# Side-chain variants of a minibinder against a bacterial DUF3783 domain-containing protein

The starting design was a helical minibinder of 74 residues, modelled with its second and third helices against a bacterial DUF3783 domain-containing protein.

Target sequence: MSGTTFKKVEASTRSLYGPRAMLVCGFSPADQDKLMRMTGDMGLSPLPMIFTTETDGTVCLGDLVNRPDQSGRGGDSPGLARAIVLSGITEAELHRILTAYRESGLPRPLWATLTPTSENWPLSELLAELDAERRAMENRKQP

Starting design: SREADYEELKKAYFYLKREYEERGMFQNGEIMQNLKNLFNELNELKDADVSDEEWDDVVEQFVEYFKILRSLMR

The two are predicted to dock like this:
């Protein structure tokens, strides 16, 4: 690792806001299976994985992340952007997930975390905001 | 070009760090440390004999961590 700093990170065990969950949007059933295998191989504490369906765009993020584990699995949601929203995991777990995902070969998603503000947003609004943020980042550095 | 990419990412990096400081947000977290490590790697690689694929991979990693850190602010 460039930088090769093995400095101990005091906050590695702190949890992000929200209930513990991974909200998965815009993944085909085949890619959902790949993602499930990836997380299963990581040895994380149990992590509920919630898969959005095509009609979930109007549902608030706070409601989505409270759904049961594997809710919506196998659903087809081609009209929704590929995104992963992380809730209630530690920063160390977040780092591990980002690393494992990059190694998985899956197409890059829009990444986000649940926040006190965004939990009240409909999913479609979050996806639009993430897409707008990506475009602004590519075109300008000072929004 | 790599130099142009580096300068844009450098501006973004220091803006984000300043925002975290001004808001009193935790700057010693693992995600921020990884962003710092990736920024340092970009600085080294811009002057190194590495492939465009290796360069682009590190840029993509940097952007991923950067976006996560911005989402945590709001």
């Amino acid at each position: 690792m460039s930088g090769t700093t093995f400095k101990k990170v005091e906050a590695s065990t702190r949890s992000l806001y929200g209930p513990r969950a991974m909200l998965v949007c815009g993944f085909s059933p085949a890619d959902q299976d790949k993602l499930m295998r990836m997380t299963g191989d990581m040895g994380l504490s149990p992590l509920p994985m919630i898969f959005t369906t095509e009609t979930d765009g109007t549902v608030c993020l706070g409601d989505l992340v409270n759904r049961p584990d594997q809710s919506g699995r196998g659903g087809d949601s081609p009209g929704l952007a590929r995104a992963i929203v992380l809730s209630g995991i530690t920063e160390a777990e977040l780092h591990r997930i980002l690393t494992a995902y990059r190694e998985s070969g899956l197409p890059r998603p829009l990444w986000a975390t649940l926040t006190p503000t965004s939990e009240n947003w409909p999913l479609s609004e979050l996806l639009a905001e993430l897409d707008a943020e990506r475009r602004a980042m590519e075109n300008r550095k000072q929004p | 070009s790599r130099e142009a990419d580096y300068e844009e990412l450098k501006k973004a990096y220091f803006y984000l760090k300043r925002e975290y400081e001004e808001r009193g947000m935790f700057q010693n977290g693992e995600i921020m440390q990884n962003l710092k490590n990736l920024f340092n790697e970009l600085n080294e690689l811009k002057d190194a004999d590495v492939s465009d694929e290796e360069w682009d991979d590190v840029v993509e990693q940097f952007v991923e961590y950067f976006k996560i850190l911005r989402s945590l602010m709001r």

Binder helix 2 met target E91, L94 and H95. Helix 3 supplied most of the interface, running from target R102 and R108, across L94, L98 and the strand W111 to T113, towards T115, with one flank facing target E133 and M137. All structures described here, and all gains, losses and neutral effects, were computed rather than measured. Each candidate was made from the best design up to that point, termed the parent, and compared with it.

(1) S71A probably impaired binding, according to the prediction. In helix 3 of the parent, S71 formed a hydrogen bond with target T113. Alanine lacks the hydroxyl needed for that bond, which may explain why the candidate could not be placed reliably on the target. The starting design remained the parent.

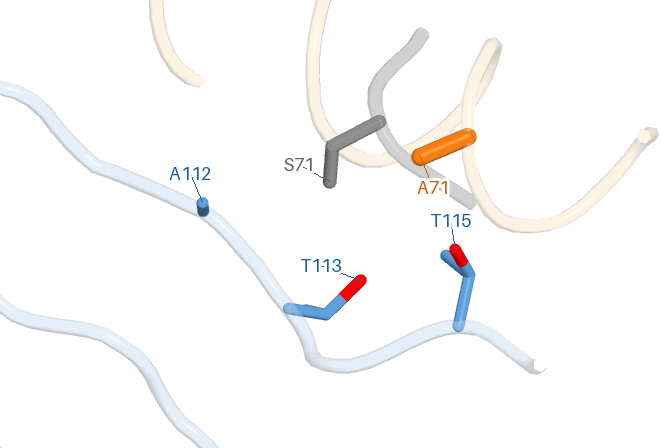
The S71A swap, with the old side chain in gray, the new one in orange and target A112, T113 and T115 in blue. In every panel, a dashed line is a polar contact in that particular model; the description keeps to bonds found in a majority of the models.

(2) When E30Q was assessed, the candidate was predicted to bind more strongly than the parent. This helix 2 position kept its backbone hydrogen bond to target E91, while its packing moved from target H95 to E91. Removing a negative charge beside that glutamate plausibly eased repulsion, outweighing the loss of a hydrogen bond between binder N34 and target H95. Q30 was carried forward.

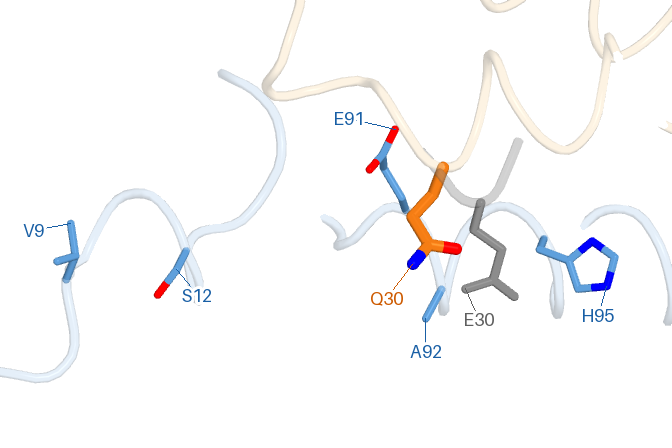
The E30Q swap with target S12, E91, A92 and H95.

(3) For I31R, the computed result was a large setback. The parent's I31, in helix 2, rested against target E91 and L94 and made a backbone hydrogen bond to E91. No dependable arrangement emerged with arginine, and the swap was dropped. Despite the nearby acid, a long, charged side chain seemed a poor substitute for compact hydrophobic contact with L94.

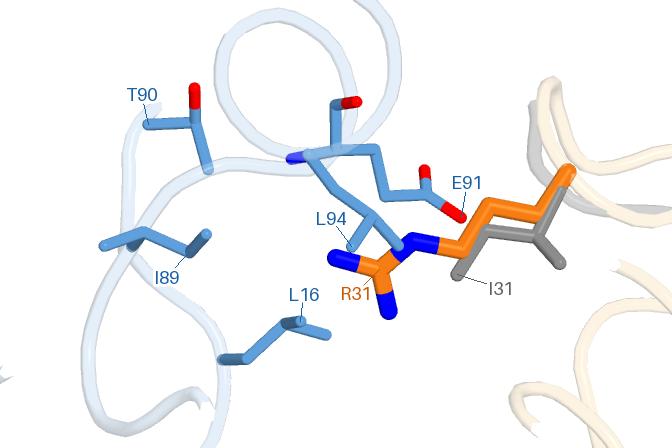
The I31R swap, laid onto the parent's pose, with target L16, E91 and L94.

(4) Once S71T was made, the modelled interaction was weakened. In this parent, S71 lay against target A112 and hydrogen-bonded to T113, including its backbone. Threonine retains a hydroxyl, so its extra methyl group may have crowded the strand, although the complex was too uncertain to confirm this. Serine was retained.

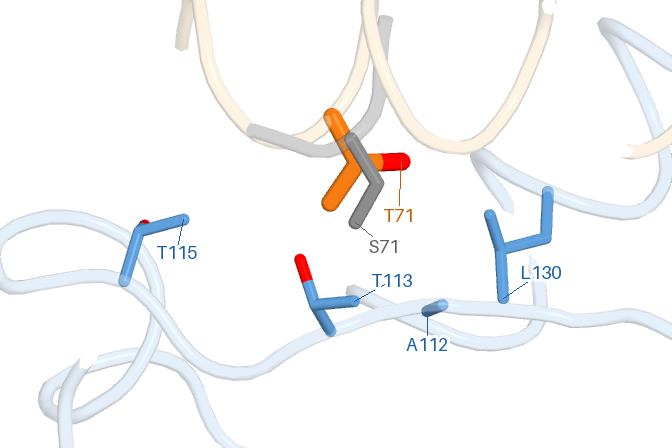
The S71T swap with target A112, T113, T115 and L130.

(5) I68G was predicted to impair binding severely. From helix 3, I68 had reached into the largely hydrophobic patch formed by target L94, W111, A112 and T113. Glycine offers no side chain to cover that surface and also tends to destabilize helices. Either effect could account for the absence of a well-defined complex, and the parent was kept.

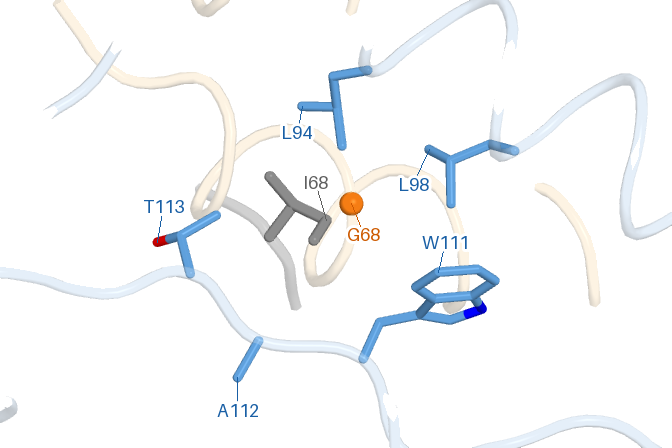
The I68G swap, superimposed on the parent's pose, with target L94, L98, W111, A112 and T113.

(6) Assessed against the target, the I31K candidate was expected to bind far less strongly than the parent. It gave up the isoleucine that touched target E91 and L94, and no trustworthy binding position was found. As with arginine, a flexible cation apparently could not replace the nonpolar contact, so I31 stayed.

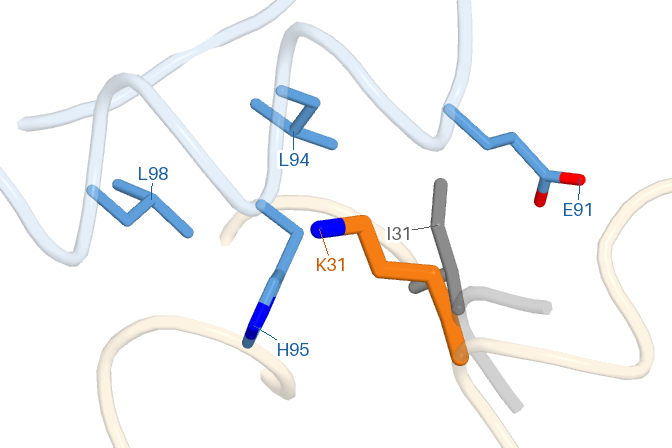
The I31K swap, laid onto the parent's pose, with target E91, L94, H95 and L98.

(7) E64D amounted to a predicted improvement. The acid on helix 3 stayed against target W111, but its salt bridge moved from target R102 to R108. Aspartate is one methylene shorter and less flexible, and may have held the charge in a better position among these arginines. Binder I31 lost its backbone hydrogen bond to target E91, yet the candidate became the parent.

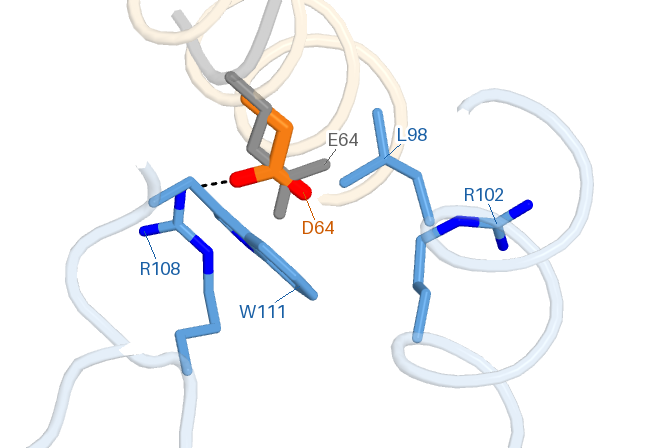
The E64D swap with target L98, R102, R108 and W111.

(8) With N28Y in place, the computed interaction remained about as strong as the parent's. N28, in the binder loop before helix 2, only grazed target R14, L16 and E91. Tyrosine settled against L16, and the backbone bond from binder I31 to target E91 returned. The ring's contact was perhaps too peripheral to matter, and the swap was not adopted.

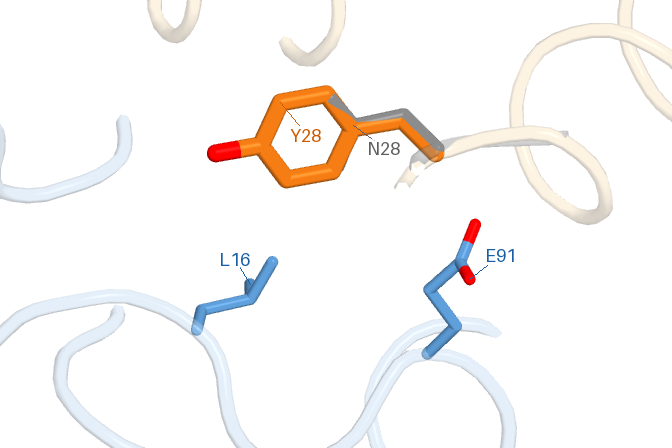
The N28Y swap with target L16 and E91.

(9) I68M probably caused a large loss of binding in the model. The parent's isoleucine contacted target L94, W111 and T113. Methionine kept L94 and W111 and reached L98 and A112, but left T113, while binder I31 lost its contact with target L94. Hydrophobicity alone therefore seemed insufficient: the branched shape of isoleucine may have let both helices seat together. I68 was retained.

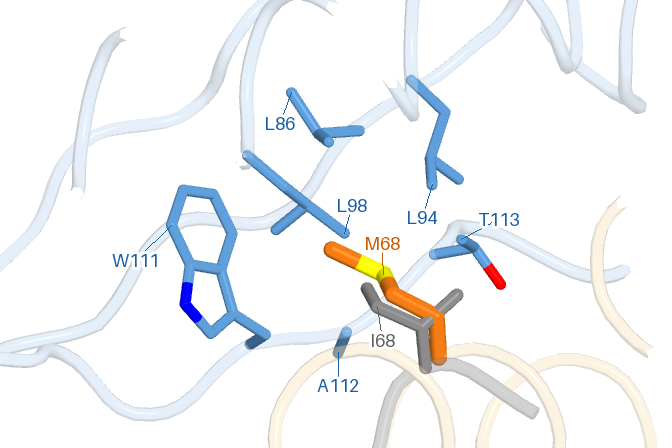
The I68M swap with target L94, L98, W111, A112 and T113.

(10) On assessment, the F66E candidate had stronger predicted binding than the parent. F66, on the flank of helix 3, had leaned on target M137. Glutamate preserved that contact and added a salt bridge to target R140, suggesting that this edge suited an acid better than an aromatic ring. Binder I31 regained its backbone bond to target E91, and binder K67 now touched target M137 while lying near the similarly charged R108. E66 was carried forward.

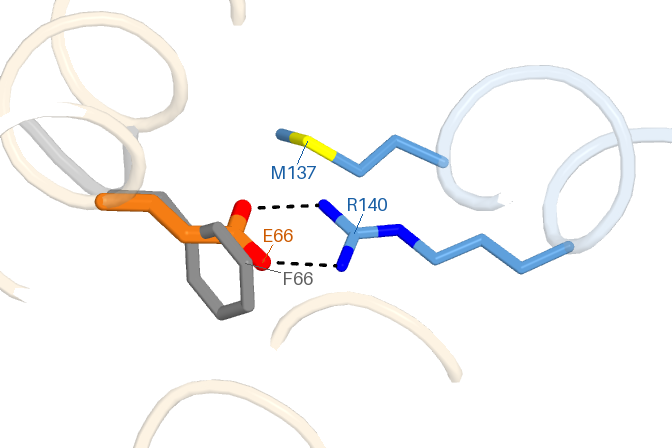
The F66E swap with target M137 and R140.

(11) N28Y, repeated on the new parent, was computed to be an essentially neutral change. Tyrosine again lay against target L16, which asparagine had scarcely reached, and binder Q30 gained contact with target S12. These additions brought no evident benefit, and the parent was unchanged.

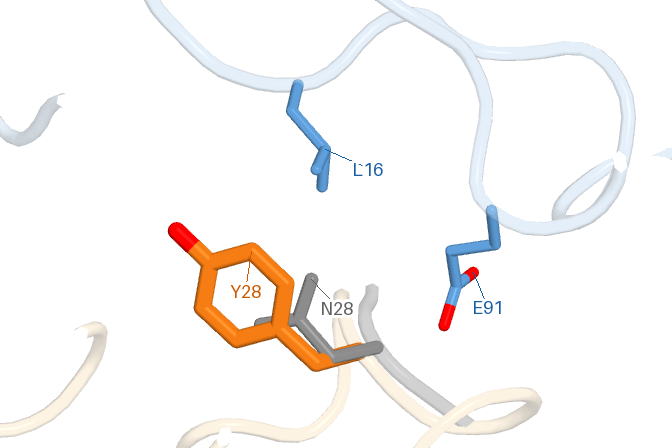
The N28Y swap beside target L16 and E91.

(12) Once K67S was introduced, the predicted interaction was strengthened. The helix 3 lysine had contacted target M137 but held its positive charge close to target R108. Serine made only glancing contact with target W111, E133, R134 and M137. The gain thus probably came from relieving repulsion, even at the cost of some packing. S67 was kept.

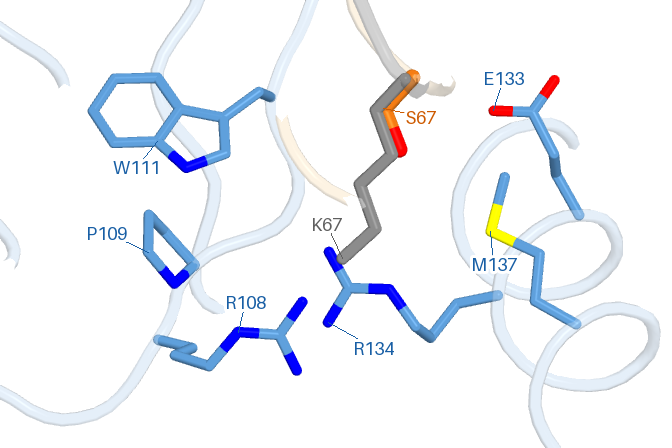
The K67S swap with target R108, W111, E133, R134 and M137.

(13) L72Q probably made little difference to modelled binding. Near the end of helix 3, leucine had rested on target T113, whereas glutamine formed a hydrogen bond with it. The polar contact apparently compensated for the nonpolar one, and the parent kept L72.

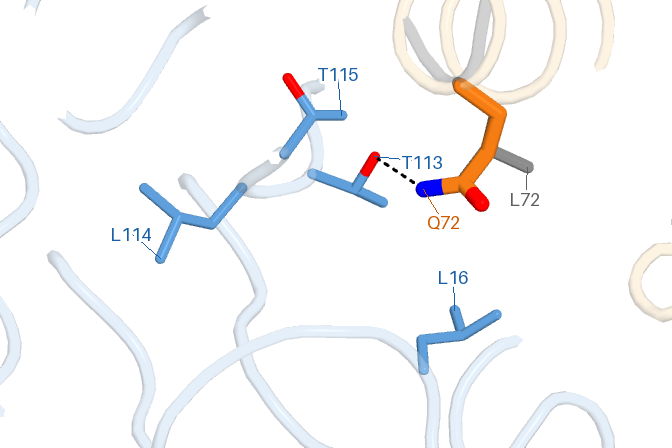
The L72Q swap with target L16, T113, L114 and T115.

(14) The N28Y/V63E/L72E candidate was predicted to bind more strongly than the parent. Binder Y28 met target L16, and position 72 shifted from target T113 to T115. In helix 3, V63 had hardly reached the target, but E63 lay against target R108 and M137 and formed salt bridges with R108 and K141, although it also approached the acidic E138. Binder D64 gained a salt bridge to target R134. Binder S71 moved its packing from target A112 to T113 and lost a hydrogen bond there, keeping the bond to the backbone. Better charge pairing was a plausible explanation, but no swap could be credited individually. All three were carried forward.

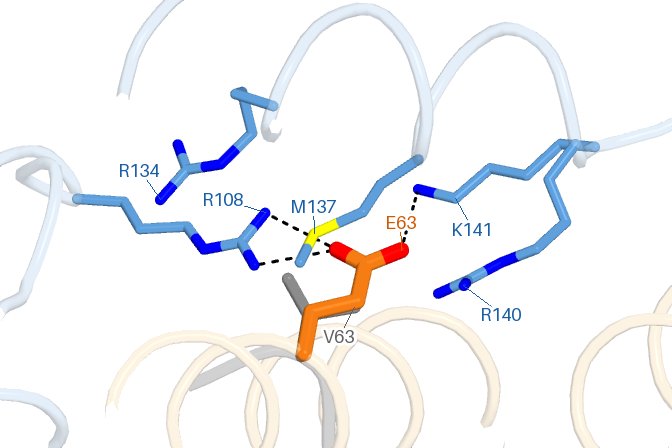
The V63E swap with target R108, R134, M137, R140 and K141.

(15) On this parent, I31K represented a predicted setback. Like isoleucine, lysine touched target L94 and made the backbone bond to E91, and it added a salt bridge to that residue. Binder S71 and E72 gained hydrogen bonds to target T113. However, binder Y28 left target L16, and binder G29 lost its backbone bond to target E91. The new ion pair apparently did not repay the poorer fit around the start of helix 2, and the swap was discarded.

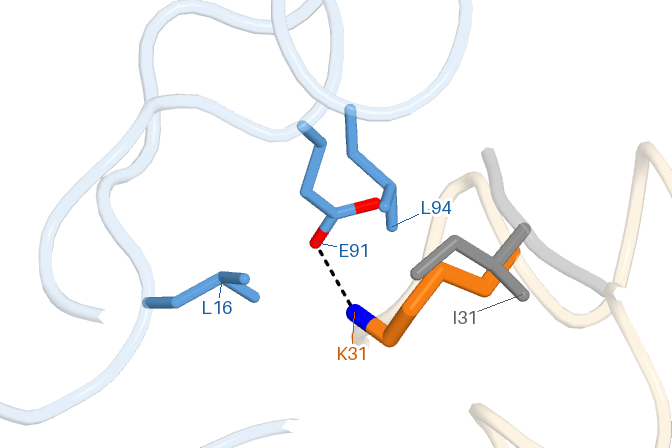
The I31K swap with target L16, E91 and L94.

(16) Once E19L/E21K/D64E was made, the computed interaction was undermined. Positions 19 and 21, in binder helix 1, had no persistent target contact before or after. D64 had formed salt bridges with target R102, R108 and R134 and a hydrogen bond with W111, whereas E64 kept only the R102 bridge and its packing against W111. Binder D57 and E60 lost their bridges to R102, although binder E63 gained one to target R140. These losses agreed with the earlier preference for aspartate, but an effect of the helix 1 swaps could not be excluded. None was retained.

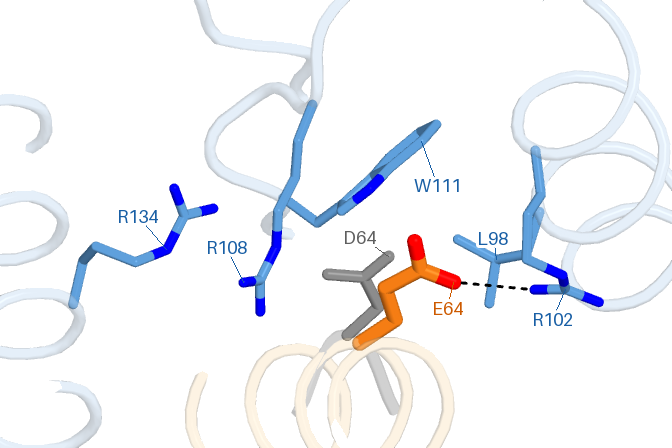
The D64E swap with target R102, R108, W111 and R134.

The best design overall was candidate 14, which carried N28Y/E30Q/V63E/E64D/F66E/K67S/L72E and ranked far above the starting design in predicted binding.

Final design: SREADYEELKKAYFYLKREYEERGMFQYGQIMQNLKNLFNELNELKDADVSDEEWDDVVEQFEDYESILRSEMR

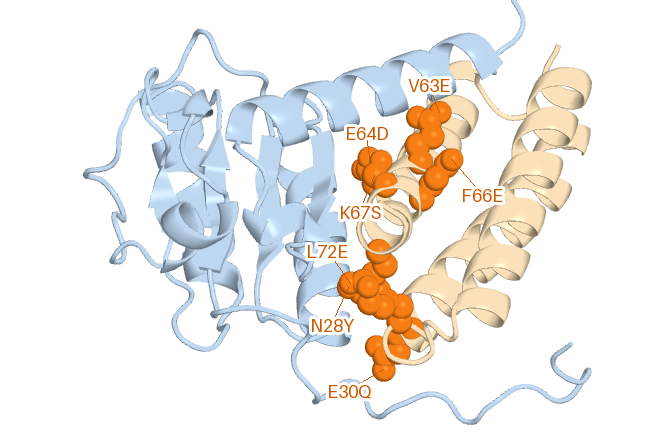
The final complex, with the target in pale blue, the binder in pale orange and the side chains that differ from the start as orange spheres.

Taken together, the predictions favored a closely fitted hydrophobic centre, with isoleucine at binder position 31 against target L94 and at position 68 against target L94 and the W111 to T113 strand. Beside it, they favored a small hydroxyl-bearing residue, binder S71, bonded to target T113. Along helix 3, acids suited the target's basic R102, R108, R134, R140 and K141. Binder D64 and E66 were each supported by a single swap, and E63 only as part of a combination. Neutral residues were preferred where like charges would otherwise meet, as with binder Q30 near target E91 and binder S67 near target R108, while binder positions 28 and 72 appeared tolerant. The changes to avoid, by these predictions, were long cations at position 31, glycine or methionine at 68, and alanine or threonine at 71.